# Reading a nanobody interface on ribonuclease VapC

The nanobody covers a mostly helical surface of ribonuclease VapC from Pseudomonadota, where a hydrophobic patch lies beside charged side chains and a short loop. All structures and outcomes here come from computation, so they are plausible predictions that no experiment has checked.

Target sequence: MSSILVDTGPLVALADKRDNAHLDCKIFLEAYRGRLVTTWAVLTEFSHLAPSIAATLPLYRWIDKGGLELLPLGRDELVRAIDWIEKYADRPLDLADASLVVAAMATGIHTVWTLDRNDFETYRLPGRKRFHLAAMDR

Starting nanobody: EVQLVESGGGLVQPGRSLTLSCAASGSISILGDEGWYRQAPGKQRELVAAIWLFASDYADSVKGRFTISRDNAKNSIYLQMNSLRPEDTALYYCARSKGASDVMDYWGQGTQVTVSS

A model of the two together, with the target as the first chain:
């Protein structure tokens, strides 16, 4: 069974019918059959973009029903990522991006679903590994 | 084939509440959009509330008063209408898209809501 990390962009696009990527993300999700995995930092970024905290509740219920897995990342995972974060500190990197790198280090999941392809294509993981971007349009 | 059946409409006084229900039958995609629309005499049909996957949206005129919800086990959506006003008087329809499309493909027959003193 395949697994992918989910960035904030697809979640925002799914939540907002006016988003340019809304339909593409729905089509991807309808076809995808593996695990979808995200982090608290991604949820936090999503909540800052939502019009209210109440508007975020349906995403949290979707997680509760098993649609999206929330990784239990903690102190040890963050500490492992310090050197990586320092390496990219001169970029417009945020903690949500860093949390997906931490998730990749902790789980071995190197495929990411993002609308920000240029950023994730440049990131390097330990062991000379890199992210693969989930294909939305083939 | 998908069939949608609305219920819960009626005549109510301003300020009161109603709950509309829409039951779907047939084979439907879990990723389909669902919504409530309304049409008052002499006006175009307008979106009232929509729900999809993990998000919802509302017409400005009903925000804070109406709530859409979904019960997947019963294959149903609901519209909780609070603080009803005479301008909410309309025939209310539920609608559902086919698959991941944003286009509403299936429509119910409608249930009348009348708000008057």
């Amino acid at each position: 069974m395949s697994s992918i990390l989910v960035d904030t962009g697809p979640l925002v696009a799914l939540a907002d019918k006016r988003d340019n990527a809304h339909l593409d993300c729905k089509i991807f999700l309808e076809a995808y059959r593996g695990r979808l995995v995200t982090t608290w930092a991604v949820l936090t970024e999503f909540s800052h973009l939502a019009p209210s905290i109440a508007a975020t509740l349906p995403l949290y219920r979707w997680i509760d029903k098993g649609g999206l897995e929330l990784l239990p990342l903690g102190r040890d995972e963050l500490v492992r990522a310090i050197d990586w974060i320092e390496k990219y500190a001169d970029r417009p990197l945020d903690l949500a991006d860093a949390s997906l790198v931490v998730a990749a280090m902790a789980t071995g999941i190197h495929t990411v679903w993002t609308l920000d392809r240029n950023d994730f294509e440049t990131y390097r993981l330990p062991g000379r590994k890199r992210f693969h971007l989930a294909a939305m349009d083939r | 084939e998908v069939q949608l059946v609305e219920s819960g409409g009626g005549l109510v006084q301003p300020g009161r509440s109603l709950t509309l229900s829409c039951a779907a039958s047939g084979s439907i995609s879990i990723l389909g959009d669902e919504g409530w629309y309304r049409q008052a005499p002499g006006k175009q049909r307008e979106l009232v509330a929509a729900i999809w996957l993990f998000a919802s949206d509302y017409a400005d005129s009903v925000k804070g008063r109406f709530t859409i919800s979904r019960d997947n086990a019963k294959n149903s959506i609901y519209l909780q209408m609070n603080s009803l006003r005479p301008e909410d008087t309309a025939l209310y329809y539920c609608a559902r898209s086919k698959g991941a499309s944003d286009v509403m493909d299936y429509w119910g027959q409608g249930t009348q809501v009348t708000v008057s003193s």

Numbering is sequential along each chain, with no antibody scheme. Every change is made in the binder, and each variant is compared with its parent, the best design so far.

## The helix face and hydrophobic patch

Q: Gly32 in CDR1 has no steady target contact, and Gly99 in CDR3 grazes target Glu30. What happens with aspartate in place of each?

A: The pair is predicted to diminish binding, and no reliable pose emerges. Repulsion from Glu30 or lost glycine flexibility could contribute.

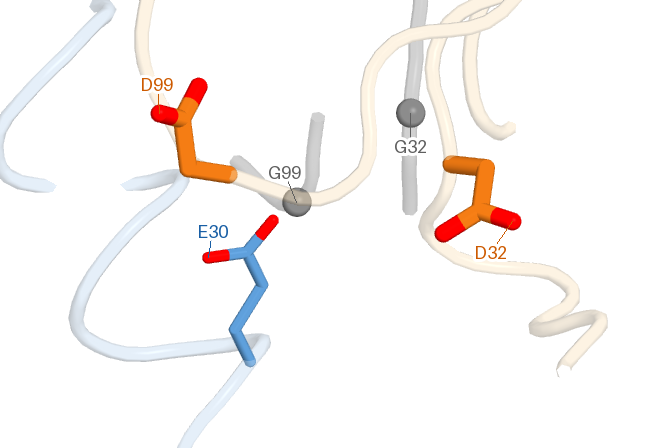
Aspartate in place of Gly32 and Gly99 near target Glu30, with old side chains gray, new ones orange and target residues blue. Only one of the repeated predictions is pictured each time, with dashes for its possible hydrogen bonds; the text goes by what most predictions agree on, which may be fewer bonds.

Q: In CDR2, Leu53 touches target Leu14, Leu29 and Trp62, while Phe54 meets target Leu11, Leu14, Phe46, Pro58, Leu59 and Trp62. How does tyrosine in place of both fare?

A: This variant is a poorer predicted binder, with uncertain placement. The greasy patch may accommodate hydroxyl groups badly, though neither change is tested alone.

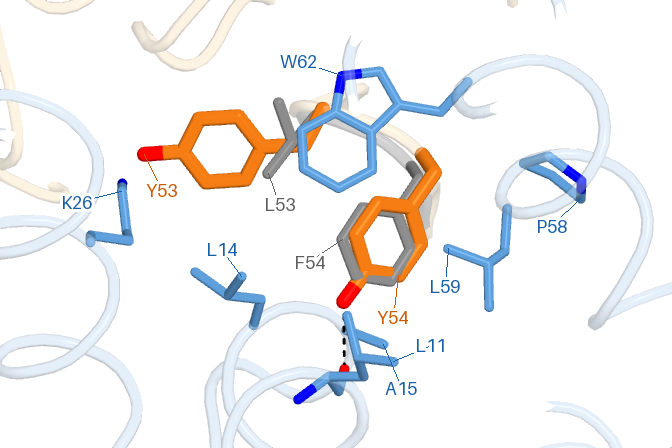
Tyrosine in place of Leu53 and Phe54, with target Leu14, Leu59 and Trp62.

Q: Leu31 in CDR1 rests against target Leu29 and Glu30. What does phenylalanine in place of Leu31 do?

A: It is predicted to boost binding, and this variant becomes the parent. The ring meets the same residues, perhaps covering them more fully. Elsewhere, binder Phe54 loses contact with target Phe46.

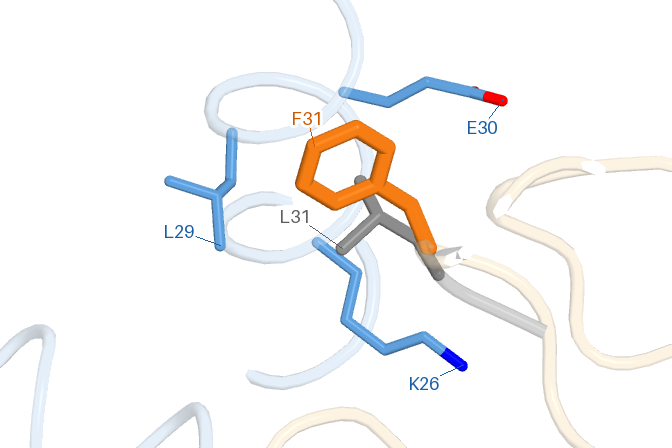
Phenylalanine in place of Leu31, beside target Lys26, Leu29 and Glu30.

## Where CDR3 meets the helix

Q: Ala55 touches target Ala15. Ala100 lies against target Lys26, Ile27 and Glu30, with a backbone hydrogen bond to Glu30. What follows from tyrosine in place of Ala55 and tryptophan in place of Ala100?

A: The predicted effect is strongly negative, and the new contacts are uncertain. Either large ring could crowd a space that suits a methyl group.

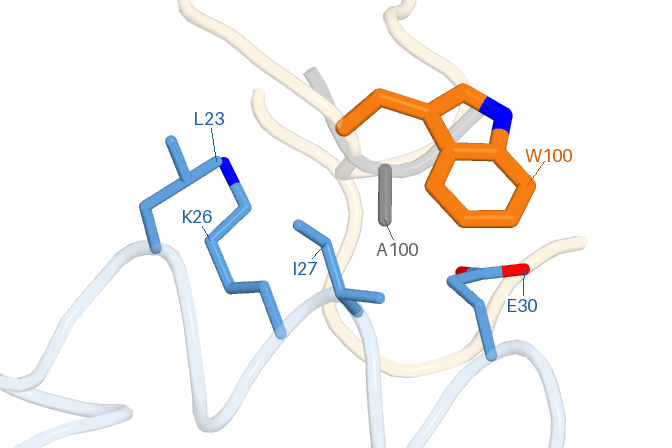
Tryptophan in place of Ala100, with target Leu23, Lys26, Ile27 and Glu30.

Q: Against that same stretch of helix, what about glutamine in place of Ala100 alone?

A: The variant is a far poorer predicted binder and has no dependable pose. This isolates position 100, where a longer side chain probably keeps the backbone from approaching target Glu30.

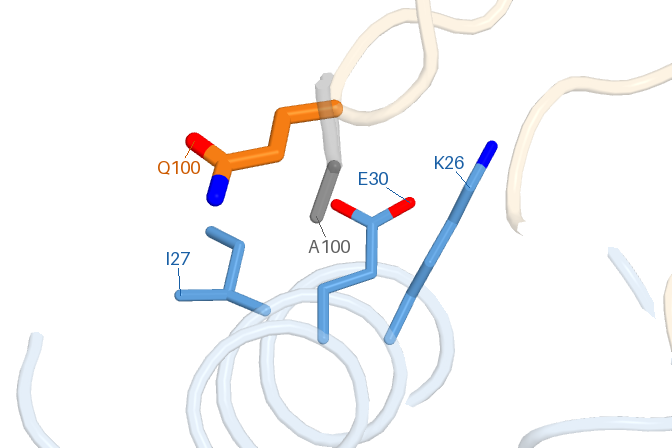
Glutamine in place of Ala100, with target Lys26, Ile27 and Glu30.

Q: Next to Ala100, Ser101 lightly brushes target Leu23 and Lys26. How do phenylalanine in place of Ala100 and methionine in place of Ser101 fare?

A: Together they are predicted to diminish binding sharply, leaving the pose unresolved. Methionine's share is unknown, but the result again fits a shortage of room at position 100.

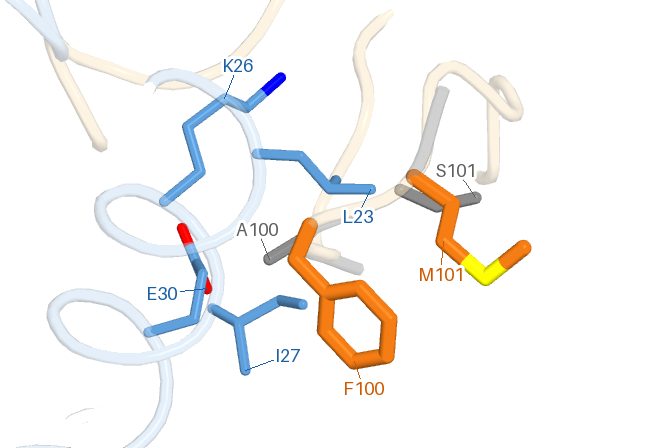
Phenylalanine in place of Ala100 and methionine in place of Ser101, with target Leu23, Lys26, Ile27 and Glu30.

## The lysine pair and its neighbors

Q: Asp33 in CDR1 forms salt bridges with target Lys17 and Lys26, while Phe54 sits in the hydrophobic patch. What happens with glycine in place of Asp33 and methionine in place of Phe54?

A: The predicted effect is negative and large, with no trustworthy pose. Losing the charge, the ring or both could be responsible.

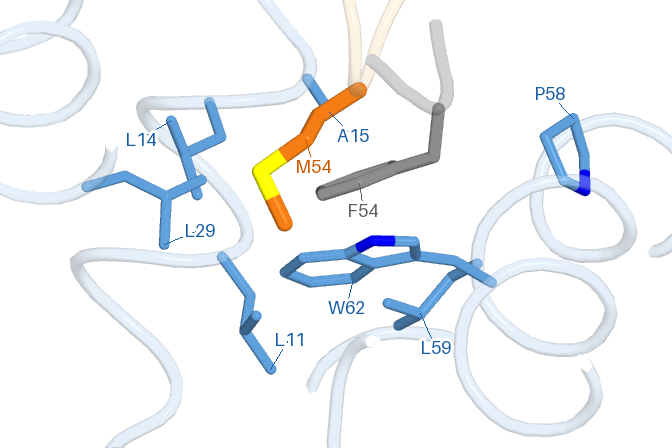
Methionine in place of Phe54, overlaid on the parent's pose, with target Leu14, Leu59 and Trp62.

Q: Between those lysines, what does threonine in place of Asp33 do by itself?

A: It is predicted to diminish binding. Its contacts cannot be assigned, but a neutral hydroxyl is probably an inadequate substitute for a carboxylate between positive charges.

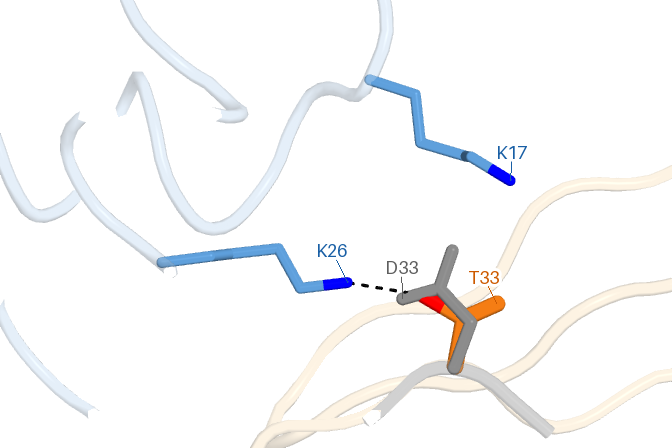
Threonine in place of Asp33, with target Lys17 and Lys26.

Q: Phe31 covers target Leu29 and Glu30, and Asp33 pairs with the lysines. What about tyrosine in place of Phe31 and serine in place of Asp33?

A: This is a poorer predicted binder whose position on the target is unclear. Removing the charge may be explanation enough, so tyrosine's own effect remains open.

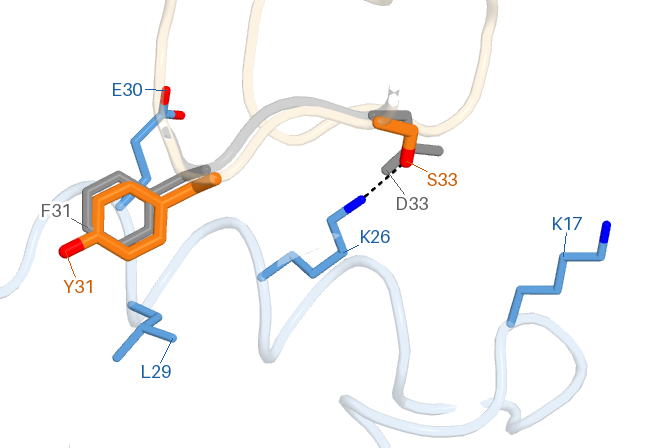
Tyrosine in place of Phe31 and serine in place of Asp33, with target Lys17, Lys26, Leu29 and Glu30.

## The CDR2 turn and flanking loops

Q: Ala55 contacts target Ala15, whereas Ser56 has no steady partner. What follows from glycine in place of Ala55 and threonine in place of Ser56?

A: The pair is predicted to boost binding greatly, and both changes join Phe31 in the parent. Gly55 only skims target Pro58, and Thr56 makes no lasting contact.

Around them, binder Ala50 gains contact with target Lys17, binder Trp52 with target Asp16, and binder Phe54 with target Leu29. Phe54 leaves target Leu11, and binder Leu53 leaves target Leu14 and Leu29. The loop seems to settle differently, although neither change can be credited alone.

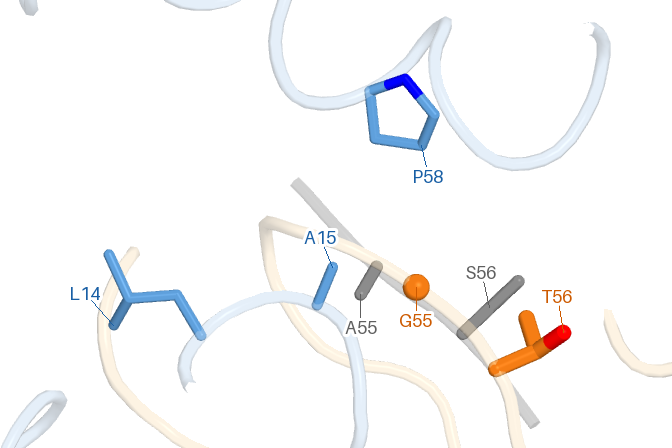
Glycine in place of Ala55 and threonine in place of Ser56, with target Leu14, Ala15 and Pro58.

Q: Asp33 still bridges the target lysines, and Gly99 still grazes target Glu30. How do phenylalanine in place of Asp33 and asparagine in place of Gly99 fare?

A: They give a much poorer predicted binder, without a settled pose. An uncharged ring cannot form the salt bridges, and asparagine may also strain CDR3.

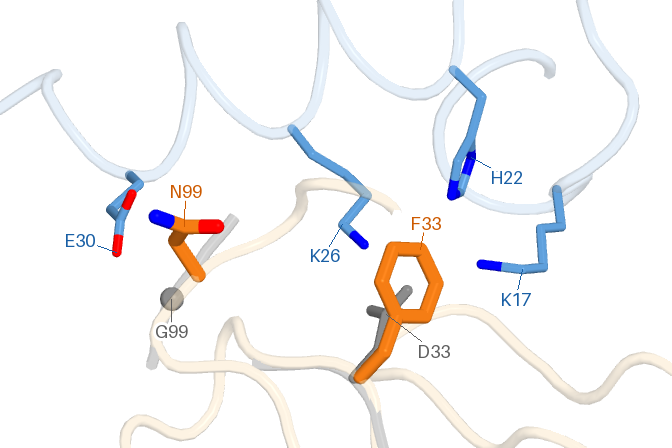
Phenylalanine in place of Asp33 and asparagine in place of Gly99, overlaid on the parent's pose, with target Lys17, Lys26 and Glu30.

Q: Phe31 lies over target Leu29 and Glu30. What does valine in place of Phe31 do?

A: The predicted effect is strongly negative, although valine touches the same residues. Binder Trp52 gains a hydrogen bond to the backbone of target Ala15 but loses target Asp16 and His22, and binder Ala50 loses target Lys17. Since phenylalanine also outperforms leucine, a broad side chain probably helps seat the binder.

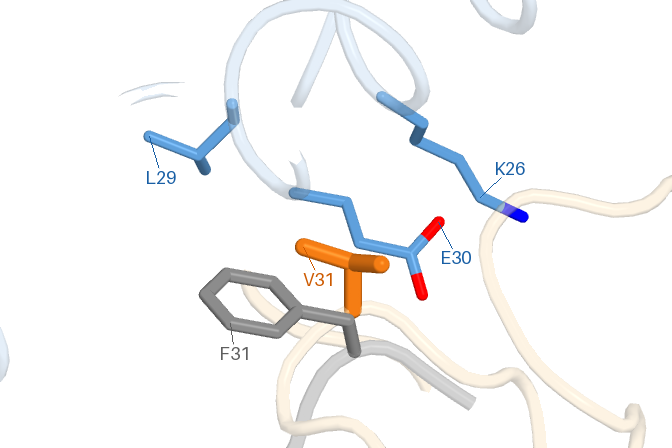
Valine in place of Phe31, beside target Lys26, Leu29 and Glu30.

Q: In CDR3, Gly99 brushes target Glu30 and Asp102 leans on target Leu23. What happens with glutamate in place of Gly99 and valine in place of Asp102?

A: These changes are predicted to diminish binding substantially, and no clear pose results. Every variant replacing Gly99 fares worse, suggesting limited room, but each carries another change that could explain the loss.

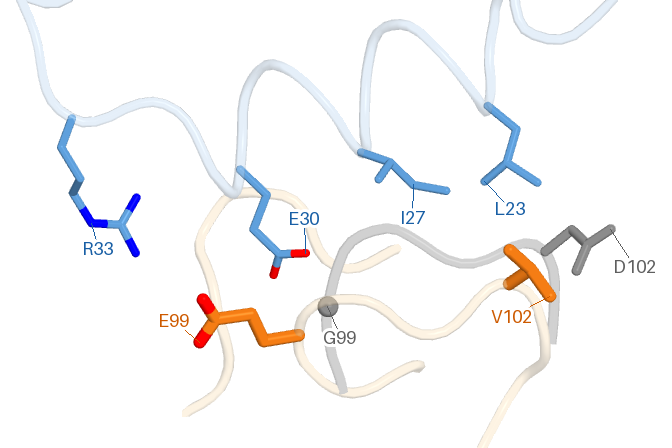
Glutamate in place of Gly99 and valine in place of Asp102, overlaid on the parent's pose, with target Leu23, Glu30 and Arg33.

## From the target loop across the hydrophobic patch

Q: Asp57 in CDR2 touches target Lys17 and forms a salt bridge with target Arg18. What about glycine in place of Asp57?

A: The variant is a poorer predicted binder. Gly57 has no stable contact, and Arg18 also loses its backbone hydrogen bond with binder Tyr58 and its salt bridge with binder Asp60. Asp57 likely holds this polar network together.

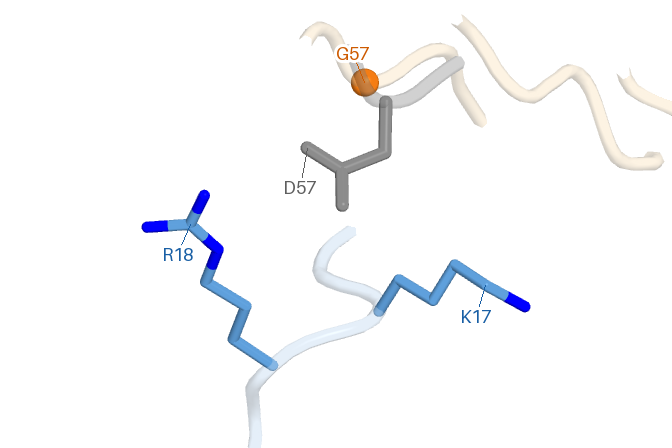
Glycine in place of Asp57, with target Lys17 and Arg18.

Q: Phe54 now nestles among target Leu14, Ala15, Leu29, Leu59 and Trp62. How does valine in place of Phe54 fare?

A: It is predicted to diminish binding greatly. Valine keeps Leu14, Leu59 and Trp62 but misses the others. Binder Ala50 and Asp57 stop resting against target Lys17, and binder Tyr58 loses its hydrogen bond to target Arg18. Underfilling the patch may loosen the neighboring contacts.

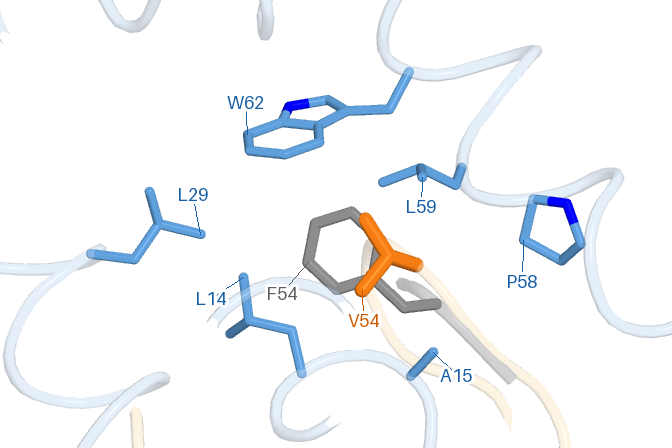
Valine in place of Phe54, with target Leu14, Ala15, Leu29, Leu59 and Trp62.

Q: Leu53 now makes only glancing contact with target Pro58 and Trp62. What does glutamate in place of Leu53 do?

A: Predicted binding is essentially unchanged, so the parent stays. Glu53 forms a salt bridge with target Lys65, while binder Phe54 loses target Leu59. The gain and loss may cancel.

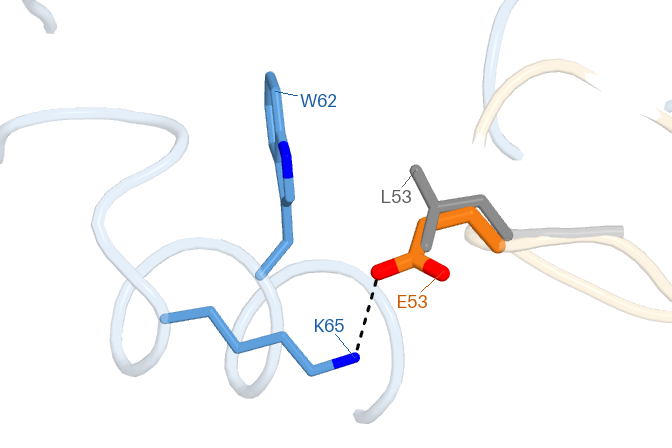
Glutamate in place of Leu53, with target Trp62 and Lys65.

## The whole interface

The best design has phenylalanine in place of Leu31, glycine in place of Ala55 and threonine in place of Ser56. It is a far better predicted binder than the starting nanobody.

Final sequence: EVQLVESGGGLVQPGRSLTLSCAASGSISIFGDEGWYRQAPGKQRELVAAIWLFGTDYADSVKGRFTISRDNAKNSIYLQMNSLRPEDTALYYCARSKGASDVMDYWGQGTQVTVSS

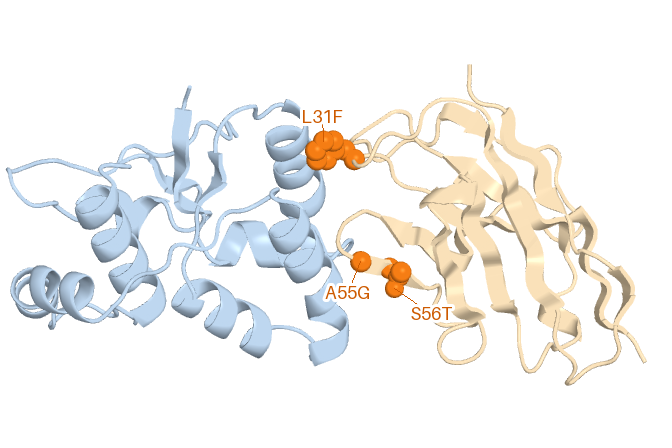
The final complex, with the target pale blue, the binder pale orange and side chains that differ from the start as orange spheres.

The predictions favor phenylalanine at binder position 31, over target Leu29 and Glu30, and at 54, in the hydrophobic patch. They favor aspartate at 33 for target Lys17 and Lys26, and at 57 for target Arg18. Small alanine suits position 100, and Gly55 with Thr56 suits the CDR2 turn. Binder Trp52 hydrogen-bonds to the backbone of target Leu14 but is never varied, while position 53 accepts leucine or glutamate. The predictions argue against enlarging Ala100, shrinking either phenylalanine or removing the charge at 33 or 57, and, less certainly, against replacing Gly99.